Reading the interface of a minibinder for a bacterial inorganic diphosphatase

The target is a bacterial inorganic diphosphatase: MPKVEAVDYLNQKIDIIIDRPLGSKHPKYNFIYLLNYGYVPETISGDDEELDAYLLGVFEPVKNYTGKVITVIKRINDNDDKLIVVPEGVNYNNEQIRALTEFQERFFKSKIIRGIDHD

The starting design is a minibinder of 73 residues: SVSAAEIFRQVYAAIKYAEDLDIFEEFLERTTEIFRRVGRGDPRELAAVDRGHAEAKRFLAREFERYRRAAGR

Structure prediction before any mutation:
């Protein structure tokens, strides 16, 4: 399959695998994951790695999750966009997303892209 | 949307499961300041943020003592 674009996942329910559980320490840098963090399996994103995802609203470390994509963090200076995945029926505004992802995103320039609600 | 109390639940969970607490205090202060900005204009939200911060600091202090004893002794 060709490379995927993070924005194509907006508003979709997806499965993710967690490889940086909530509370884990980054293997190289000196920070802790405030959230469960992982990737969409069997994807190739613009950086030739799997498409990464933050999982908000889950309050214990997990190995995988099925949730809804509400926004994309669009990286400006590298090609490493991130999905924001949440439990069904849960939403976050952009300031909350910024606050919850700052532990890693503070090192990069990015903007948040939100899906359009369709009735 | 979610309340400030639920957002601080995420912070509390991260403290509870953290592998290394030495660097967490600065993160807690930065995160709290951002959440104060999110809650501005609503006194109940600001009060919830301040309660969450105070509770997180107390919990962090207890967890840090456990962590230090395990790592240093």
């Amino acid at each position: 399959m060709p490379k995927v674009e993070a924005v194509d996942y907006l508003n979709q329910k997806i499965d993710i695998i967690i490889d940086r559980p909530l509370g884990s320490k980054h293997p190289k840098y000196n920070f802790i994951y405030l959230l469960n963090y992982g990737y969409v399996p069997e994807t190739i994103s613009g950086d030739d790695e799997e498409l990464d995802a933050y999982l908000l609203g889950v309050f214990e470390p997990v190995k995988n999750y099925t949730g809804k994509v509400i926004t994309v963090i669009k990286r400006i200076n590298d090609n490493d966009d991130k999905l924001i995945v949440v439990p069904e029926g849960v939403n976050y505004n952009n300031e909350q997303i910024r606050a919850l992802t700052e532990f890693q995103e503070r090192f990069f320039k990015s903007k948040i892209i939100r899906g359009i609600d369709h009735d | 949307s979610v309340s400030a109390a639920e957002i601080f639940r995420q912070v509390y969970a991260a403290i509870k499961y953290a592998e290394d607490l030495d660097i967490f205090e600065e993160f807690l202060e930065r995160t709290t300041e951002i959440f104060r900005r999110v809650g501005r204009g609503d006194p109940r939200e600001l009060a919830a943020v301040d309660r969450g911060h105070a509770e997180a600091k107390r919990f962090l202090a207890r967890e840090f003592e456990r962590y230090r004893r395990a790592a240093g002794r």

Two binder helices and the loop between them cover the site. At its centre is a largely hydrophobic target loop carrying F31, I32 and L34. The target loops around G23 and F59 meet the binder's connecting loop and first helix, while a helical stretch of the target, from E95 to R106, faces mainly the second helix.

Nothing here rests on measurement; every structure and every effect on binding is predicted. Each step is compared with the baseline, the best design so far, and its mutations carry forward only if the variant becomes the new baseline.

Q: We begin with Q10T+I23F. In the binder's first helix, Q10 hydrogen-bonds to the backbone of target L34, G57 and V58 and lies against L34, L35, F59 and L100. In the second, I23 touches target N30, F31 and I32. Which direction does predicted binding move?

A: Nowhere; it stays about flat, and the baseline stands. T10 keeps only target L100, and F23 keeps target F31 and I32. The contacts do not explain why losing those hydrogen bonds costs so little, though one mutation could be offsetting the other.

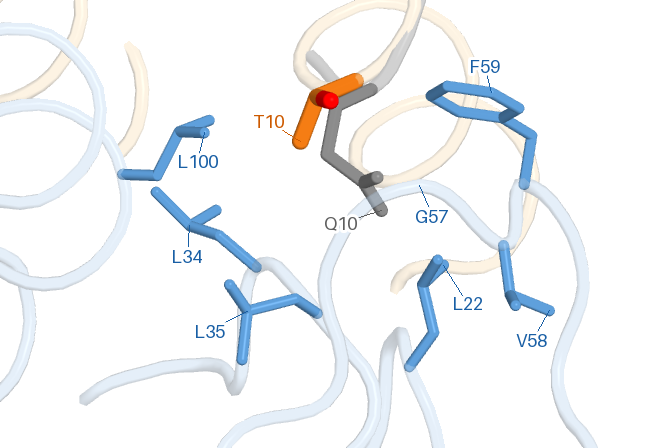
Q10T, with the old side chain in gray, the new one in orange, and target residues including L34, G57, V58 and L100 in blue. Only one of the repeated predictions is pictured each time, with dashes for its possible hydrogen bonds; the text counts only contacts that most of the models share.

Q: Binder Y17 rests on target E60 and P61. In the connecting loop, E19 pairs its backbone with that of target G23, touches S24 and hydrogen-bonds to the K25 backbone. What is the likely effect of Y17K+E19L?

A: Likely a large loss in binding. The variant cannot be placed on the target with any certainty, so we have no new contacts to read. Removing an aromatic ring and a polar anchor together may loosen this end of the interface.

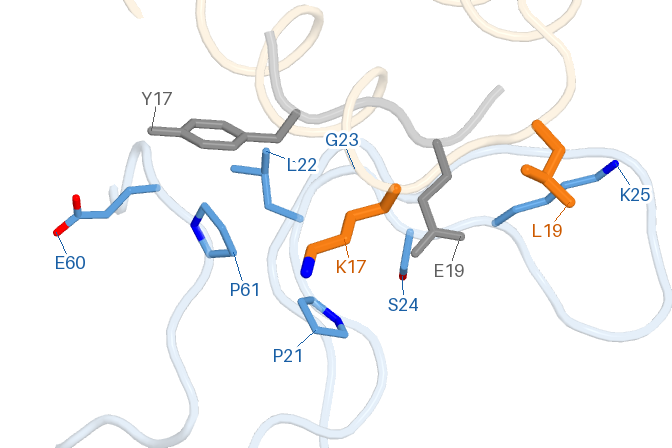
Y17K+E19L laid onto the baseline's pose, beside target G23, S24, K25, E60 and P61.

Q: F27, in the binder's second helix, leans on target L34 and F103. After F27Q, does predicted binding go down?

A: No, it goes up substantially, and this variant becomes the baseline. Q27 lies against target I32 and hydrogen-bonds to its backbone. Binder I23 now reaches target K25 and binder F24 reaches target L34, while binder D20 loses its salt bridge to K25. A slimmer, polar side chain probably satisfies the target backbone while leaving its neighbours room to settle.

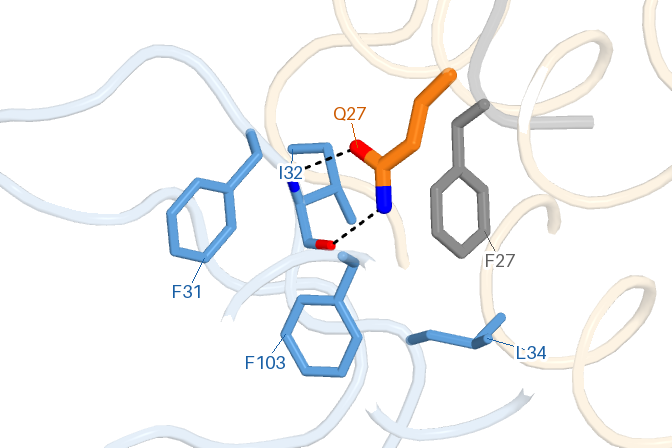
F27Q among target F31, I32, L34 and F103.

Q: In this baseline, binder Y17 touches target L22, E60 and P61. Going by the prediction, would we regret ordering Y17I?

A: Probably; modelled binding gets worse. I17 keeps target L22 and P61 and adds G23, but it misses E60, and binder A13 loses target L22. A short, branched side chain seems unable to span the surface that the ring covers.

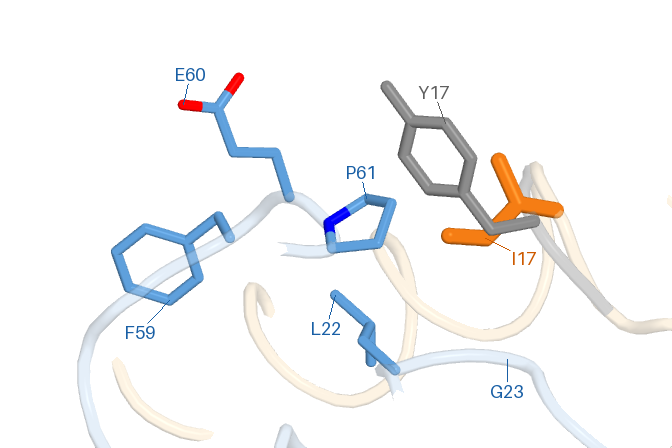
Y17I with target L22, G23, E60 and P61.

Q: Binder A18 only grazes target G23 and I32, while its loop neighbour E19 holds target G23, S24 and K25. Is A18Q+E19Y expected to bind more tightly than the baseline?

A: No, it is predicted to bind far less tightly. Q18 settles against target I32, but Y19 makes no lasting contact. Elsewhere, binder Q27 gains target F31 and binder Q10 stops packing against target L34. The lost loop hydrogen bonds are a plausible cause, although neither mutation is tested alone.

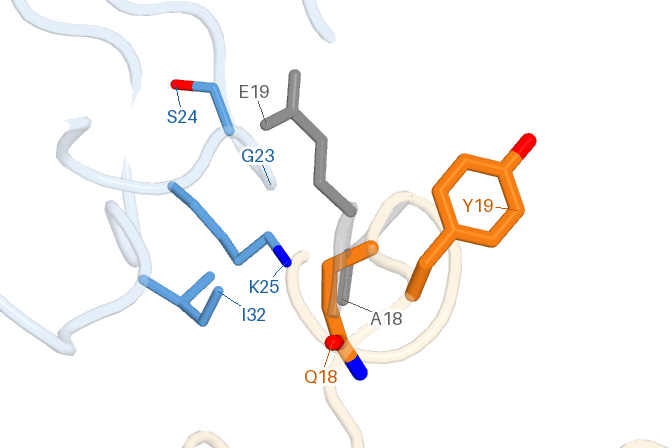
A18Q+E19Y beside target G23, S24, K25 and I32.

Q: Near the binder's N-terminus, V2 touches target Y92 and makes a backbone hydrogen bond to Q96. Binder Q27 bonds to the backbone of target I32. Is V2I+Q27Y predicted to be better, worse or the same?

A: Much worse. I2 hardly reaches target Q96. Y27 keeps the backbone bond and meets target L34 and F103, and binder D20 regains its salt bridge, but binder F24 loses target L34. This resembles the arrangement with F27, suggesting that a ring here crowds out F24 even when it can hydrogen-bond. V2I may share the cost.

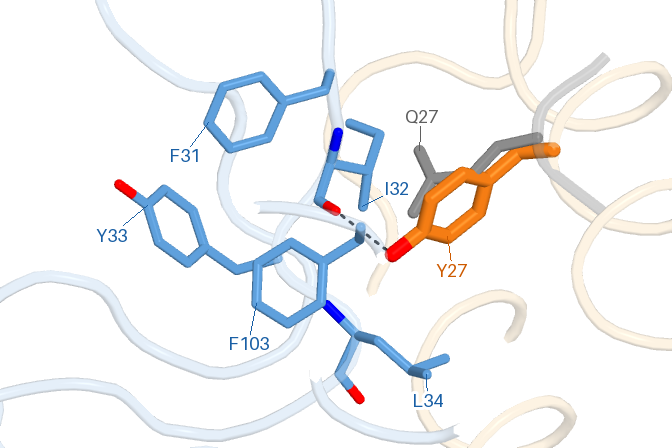
Q27Y with target F31, I32, L34 and F103.

Q: D20, in the binder's connecting loop, just brushes target I32 in the baseline. Which way does computed binding move with D20S?

A: It stays about level. S20 brushes the same residue just as lightly. With no salt bridge in the baseline to lose, the negative charge appears dispensable.

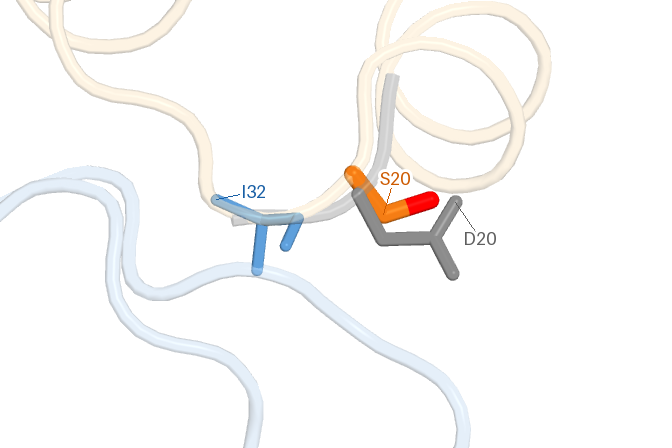
D20S next to target I32.

Q: A13, in the binder's first helix, sits against target L22 and F59. What effect should we expect from A13M?

A: Likely a loss in binding. M13 keeps only target F59. Binder A14 picks up target L22 and binder Q27 picks up F31, but binder Q10 loses its packing against target L34. The longer side chain may shift a helix that alanine lets lie close.

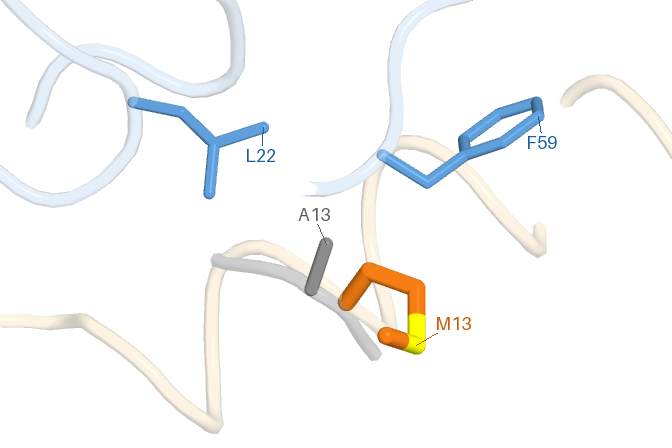
A13M with target L22 and F59.

Q: Binder Q10 currently bonds to the backbone of target L34 and V58 and contacts L34, L35, F59 and L100. Does modelled binding fall after Q10S?

A: Yes, it falls. S10 retains only the bond to target L34 and the contact with F59. Binder F35 also loses target L100, though binder Q27 gains F31. Serine probably fills this space too poorly. Since threonine is tolerated alongside I23F, however, we cannot call glutamine essential.

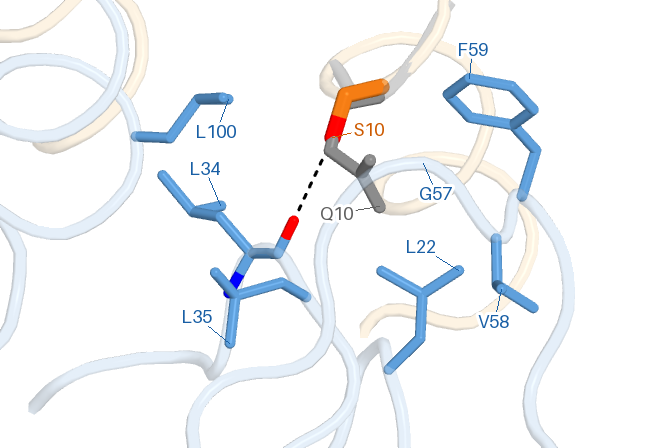
Q10S among target L34, L35, V58, F59 and L100.

Q: V38, late in the binder's second helix, lies against target E95. Would V38E be an order to regret?

A: Not really; predicted binding is essentially unchanged. E38 still touches target E95. Two acids might be expected to repel, but at the edge of an interface their charged tips can plausibly turn toward water.

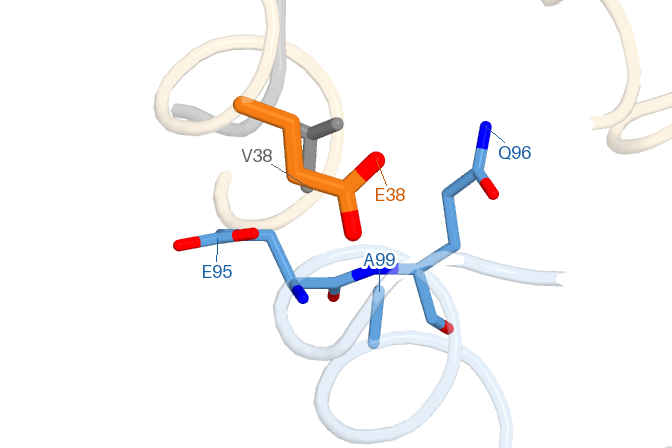
V38E near target E95, Q96 and A99.

Q: Next along that helix, binder G39 has no consistent contact with the target. Does G39Y bind more tightly than the baseline in the prediction?

A: Yes, the predicted binding is tighter, and G39Y joins F27Q in the baseline. Y39 hydrogen-bonds to target Q96. The gain likely comes from reaching a polar partner that glycine cannot, and replacing a flexible glycine may also steady the helix.

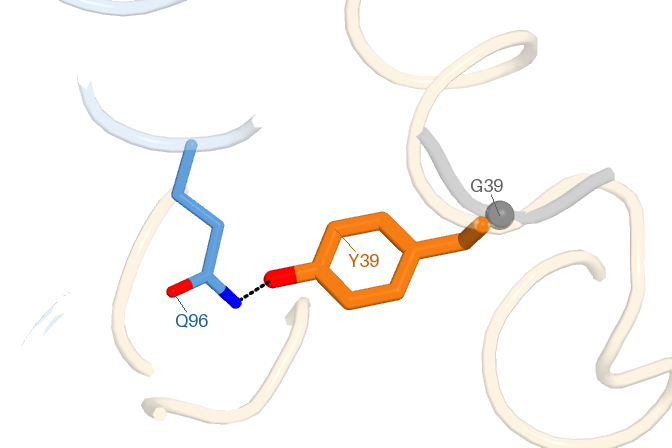
G39Y and target Q96.

Q: Binder I7, in the first helix, touches target Y92 and L100, and binder I34, in the second, touches target A99 and E102. Is modelled binding better, worse or the same with I7M+I34L?

A: Better, and both mutations enter the baseline. M7 adds target Q96, while binder L34 keeps the partners that isoleucine has. Binder V38 also gains target Q96, and binder E6 lets go of target F59. The pair may fit the target's helical face more snugly, but this step alone cannot divide the credit.

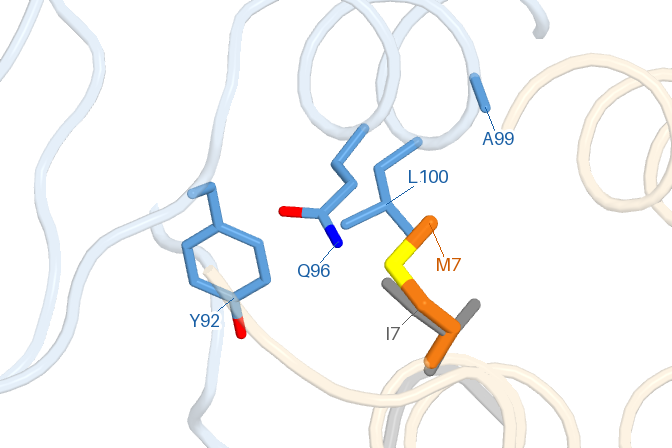
I7M against target Y92, Q96, A99 and L100.

Q: Binder A13 still rests on target L22 and F59. In which direction does A13L take predicted binding?

A: Downward. Like methionine, L13 keeps target F59 and loses L22. Binder Q10 gives up target L35 and its bond to the G57 backbone, and binder S1 leaves target N93. Two larger hydrophobic residues now give the same result, which suggests that space here is limited.

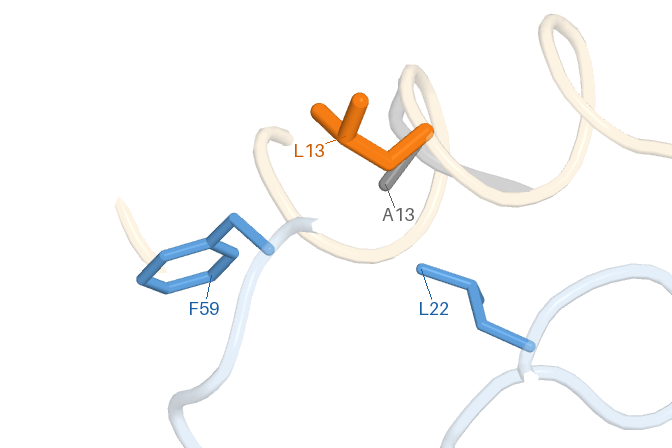
A13L beside target L22 and F59.

Q: Binder D20 grazes target I32, and binder I23 spreads across target K25, N30, F31 and I32. What is D20S+I23L likely to do?

A: Likely nothing much, so the baseline stays. S20 remains marginal, and L23 keeps every partner but target F31. As D20S is also neutral alone, leucine seems an adequate substitute at binder position 23.

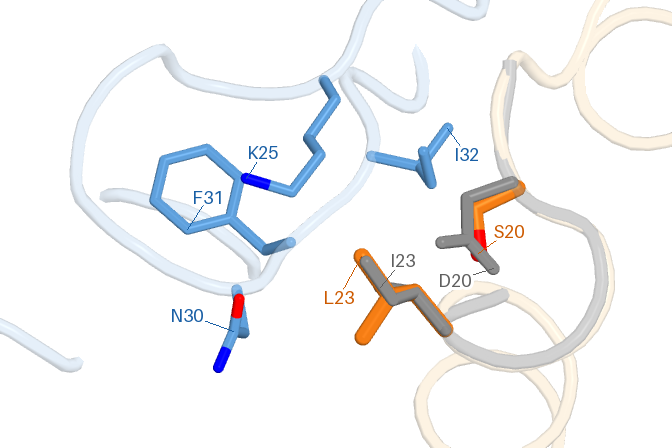
D20S+I23L with target K25, N30, F31 and I32.

Q: Binder M7 contacts target Y92, Q96 and L100. If M7I restores the starting residue, does computed binding drop?

A: No, it stays roughly level, and the baseline keeps M7. I7 holds target Q96 and L100 but not Y92. Because this variant retains I34L, it suggests that the leucine supplies more of the earlier pair's gain, though its unchanged partners do not tell us why.

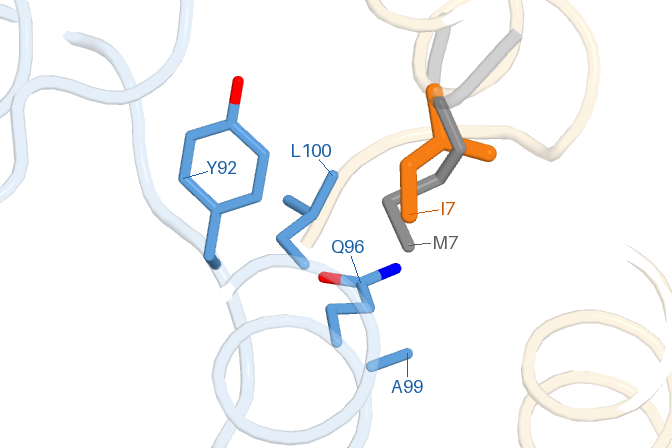
M7I among target Y92, Q96, A99 and L100.

Q: A14, in the binder's first helix, points its methyl group at target L34. Would we be sorry to have ordered A14K?

A: Probably; predicted binding gets far worse. K14 touches both target I32 and L34, and binder E6 regains target F59, but binder F24 loses target L34. A long, charged side chain in this hydrophobic patch likely crowds its neighbours and pays a price for shedding water.

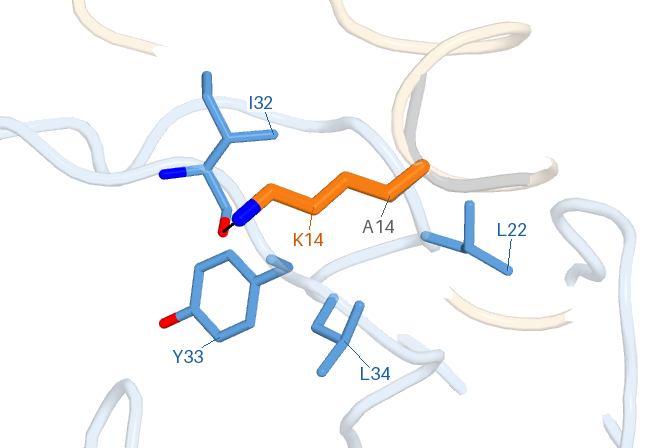
A14K near target L22, I32, Y33 and L34.

Q: Return to binder I23, with its contacts to target K25, N30, F31 and I32. Should we expect I23Y to bind more tightly than the baseline?

A: No, about as tightly in the prediction. Y23 keeps only target N30. Binder F24 loses target L34 and binder Q27 loses its packing against target I32, while binder D20 gains target K25. The contacts do not explain the level result, but position 23 again looks tolerant.

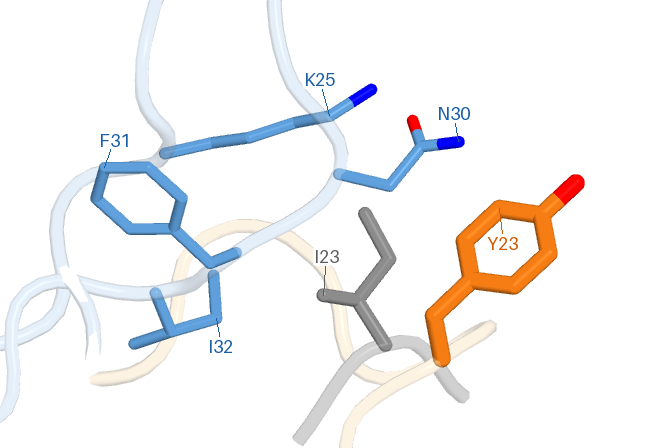
I23Y beside target K25, N30, F31 and I32.

Q: Binder A14 touches target L34, and binder E19 engages target G23, S24 and K25. Does A14F+E19Y come out better, worse or the same for predicted binding?

A: Far worse. F14 reaches target I32, Y33 and L34, but binder Q10 loses its packing against target L34 and L35, and binder F24 loses target I32. Y19 keeps only the backbone pairing with target G23. Crowding at position 14 would agree with A14K, yet E19Y also appears in an earlier large loss, so either or both may be responsible.

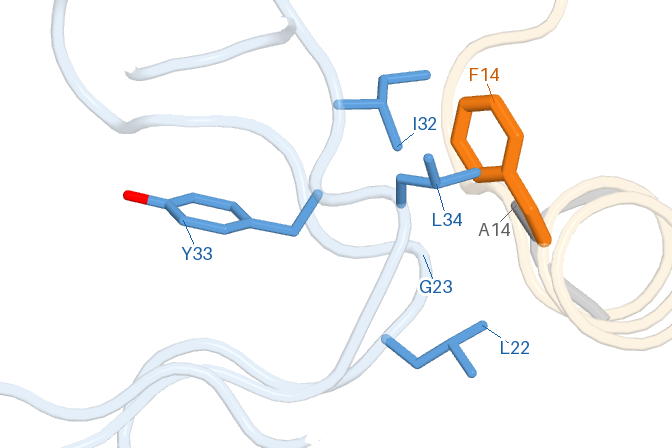
A14F with target L22, G23, I32, Y33 and L34.

Q: F24, in the binder's second helix, covers target I32 and L34. Where does modelled binding go with F24I?

A: Nowhere much, and the baseline stands. I24 keeps target I32, while neither it nor binder Q10 packs against target L34. A smaller hydrophobic residue apparently suffices. This also cautions us that losing the contact between binder F24 and target L34 cannot by itself explain the earlier large drops.

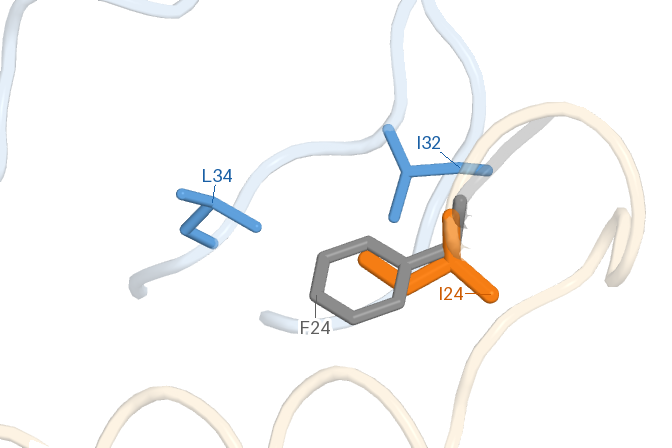
F24I next to target I32 and L34.

The best design of the series carries I7M+F27Q+I34L+G39Y. It has a confidently modelled interface and is predicted to bind far better than the start: SVSAAEMFRQVYAAIKYAEDLDIFEEQLERTTELFRRVYRGDPRELAAVDRGHAEAKRFLAREFERYRRAAGR

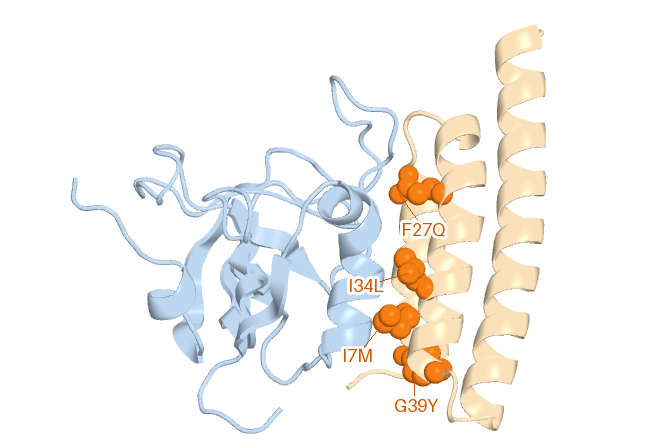
The whole final complex, with the target in pale blue, the binder in pale orange and the side chains that differ from the start as orange spheres.

So what does this target want from a binder? Along the binder's first helix, the predictions favor a close fit: alanine at 13 and 14 against target L22, F59 and L34, and tyrosine at 17 across target E60 and P61. Glutamine at 10, which reaches several target backbone groups, is preferred to serine. In the connecting loop they favor keeping E19 against target G23 to K25, although it is only ever replaced alongside another mutation.

Along the second helix, they favor a slim, polar glutamine at 27 to meet the backbone of target I32, a tyrosine at 39 to reach target Q96, and probably leucine at 34 against target A99 and E102. There is more freedom elsewhere in the binder: methionine or isoleucine serves at 7, and positions 20, 23, 24 and 38 accept the substitutions tried with little predicted change.

The predictions disfavor bulk at binder positions 13 and 14, especially a long, charged residue at 14, as well as giving up the ring at 17 or placing one at 27. They reward a binder that lies close to the target's hydrophobic loops and offers hydrogen bonds to their exposed backbone.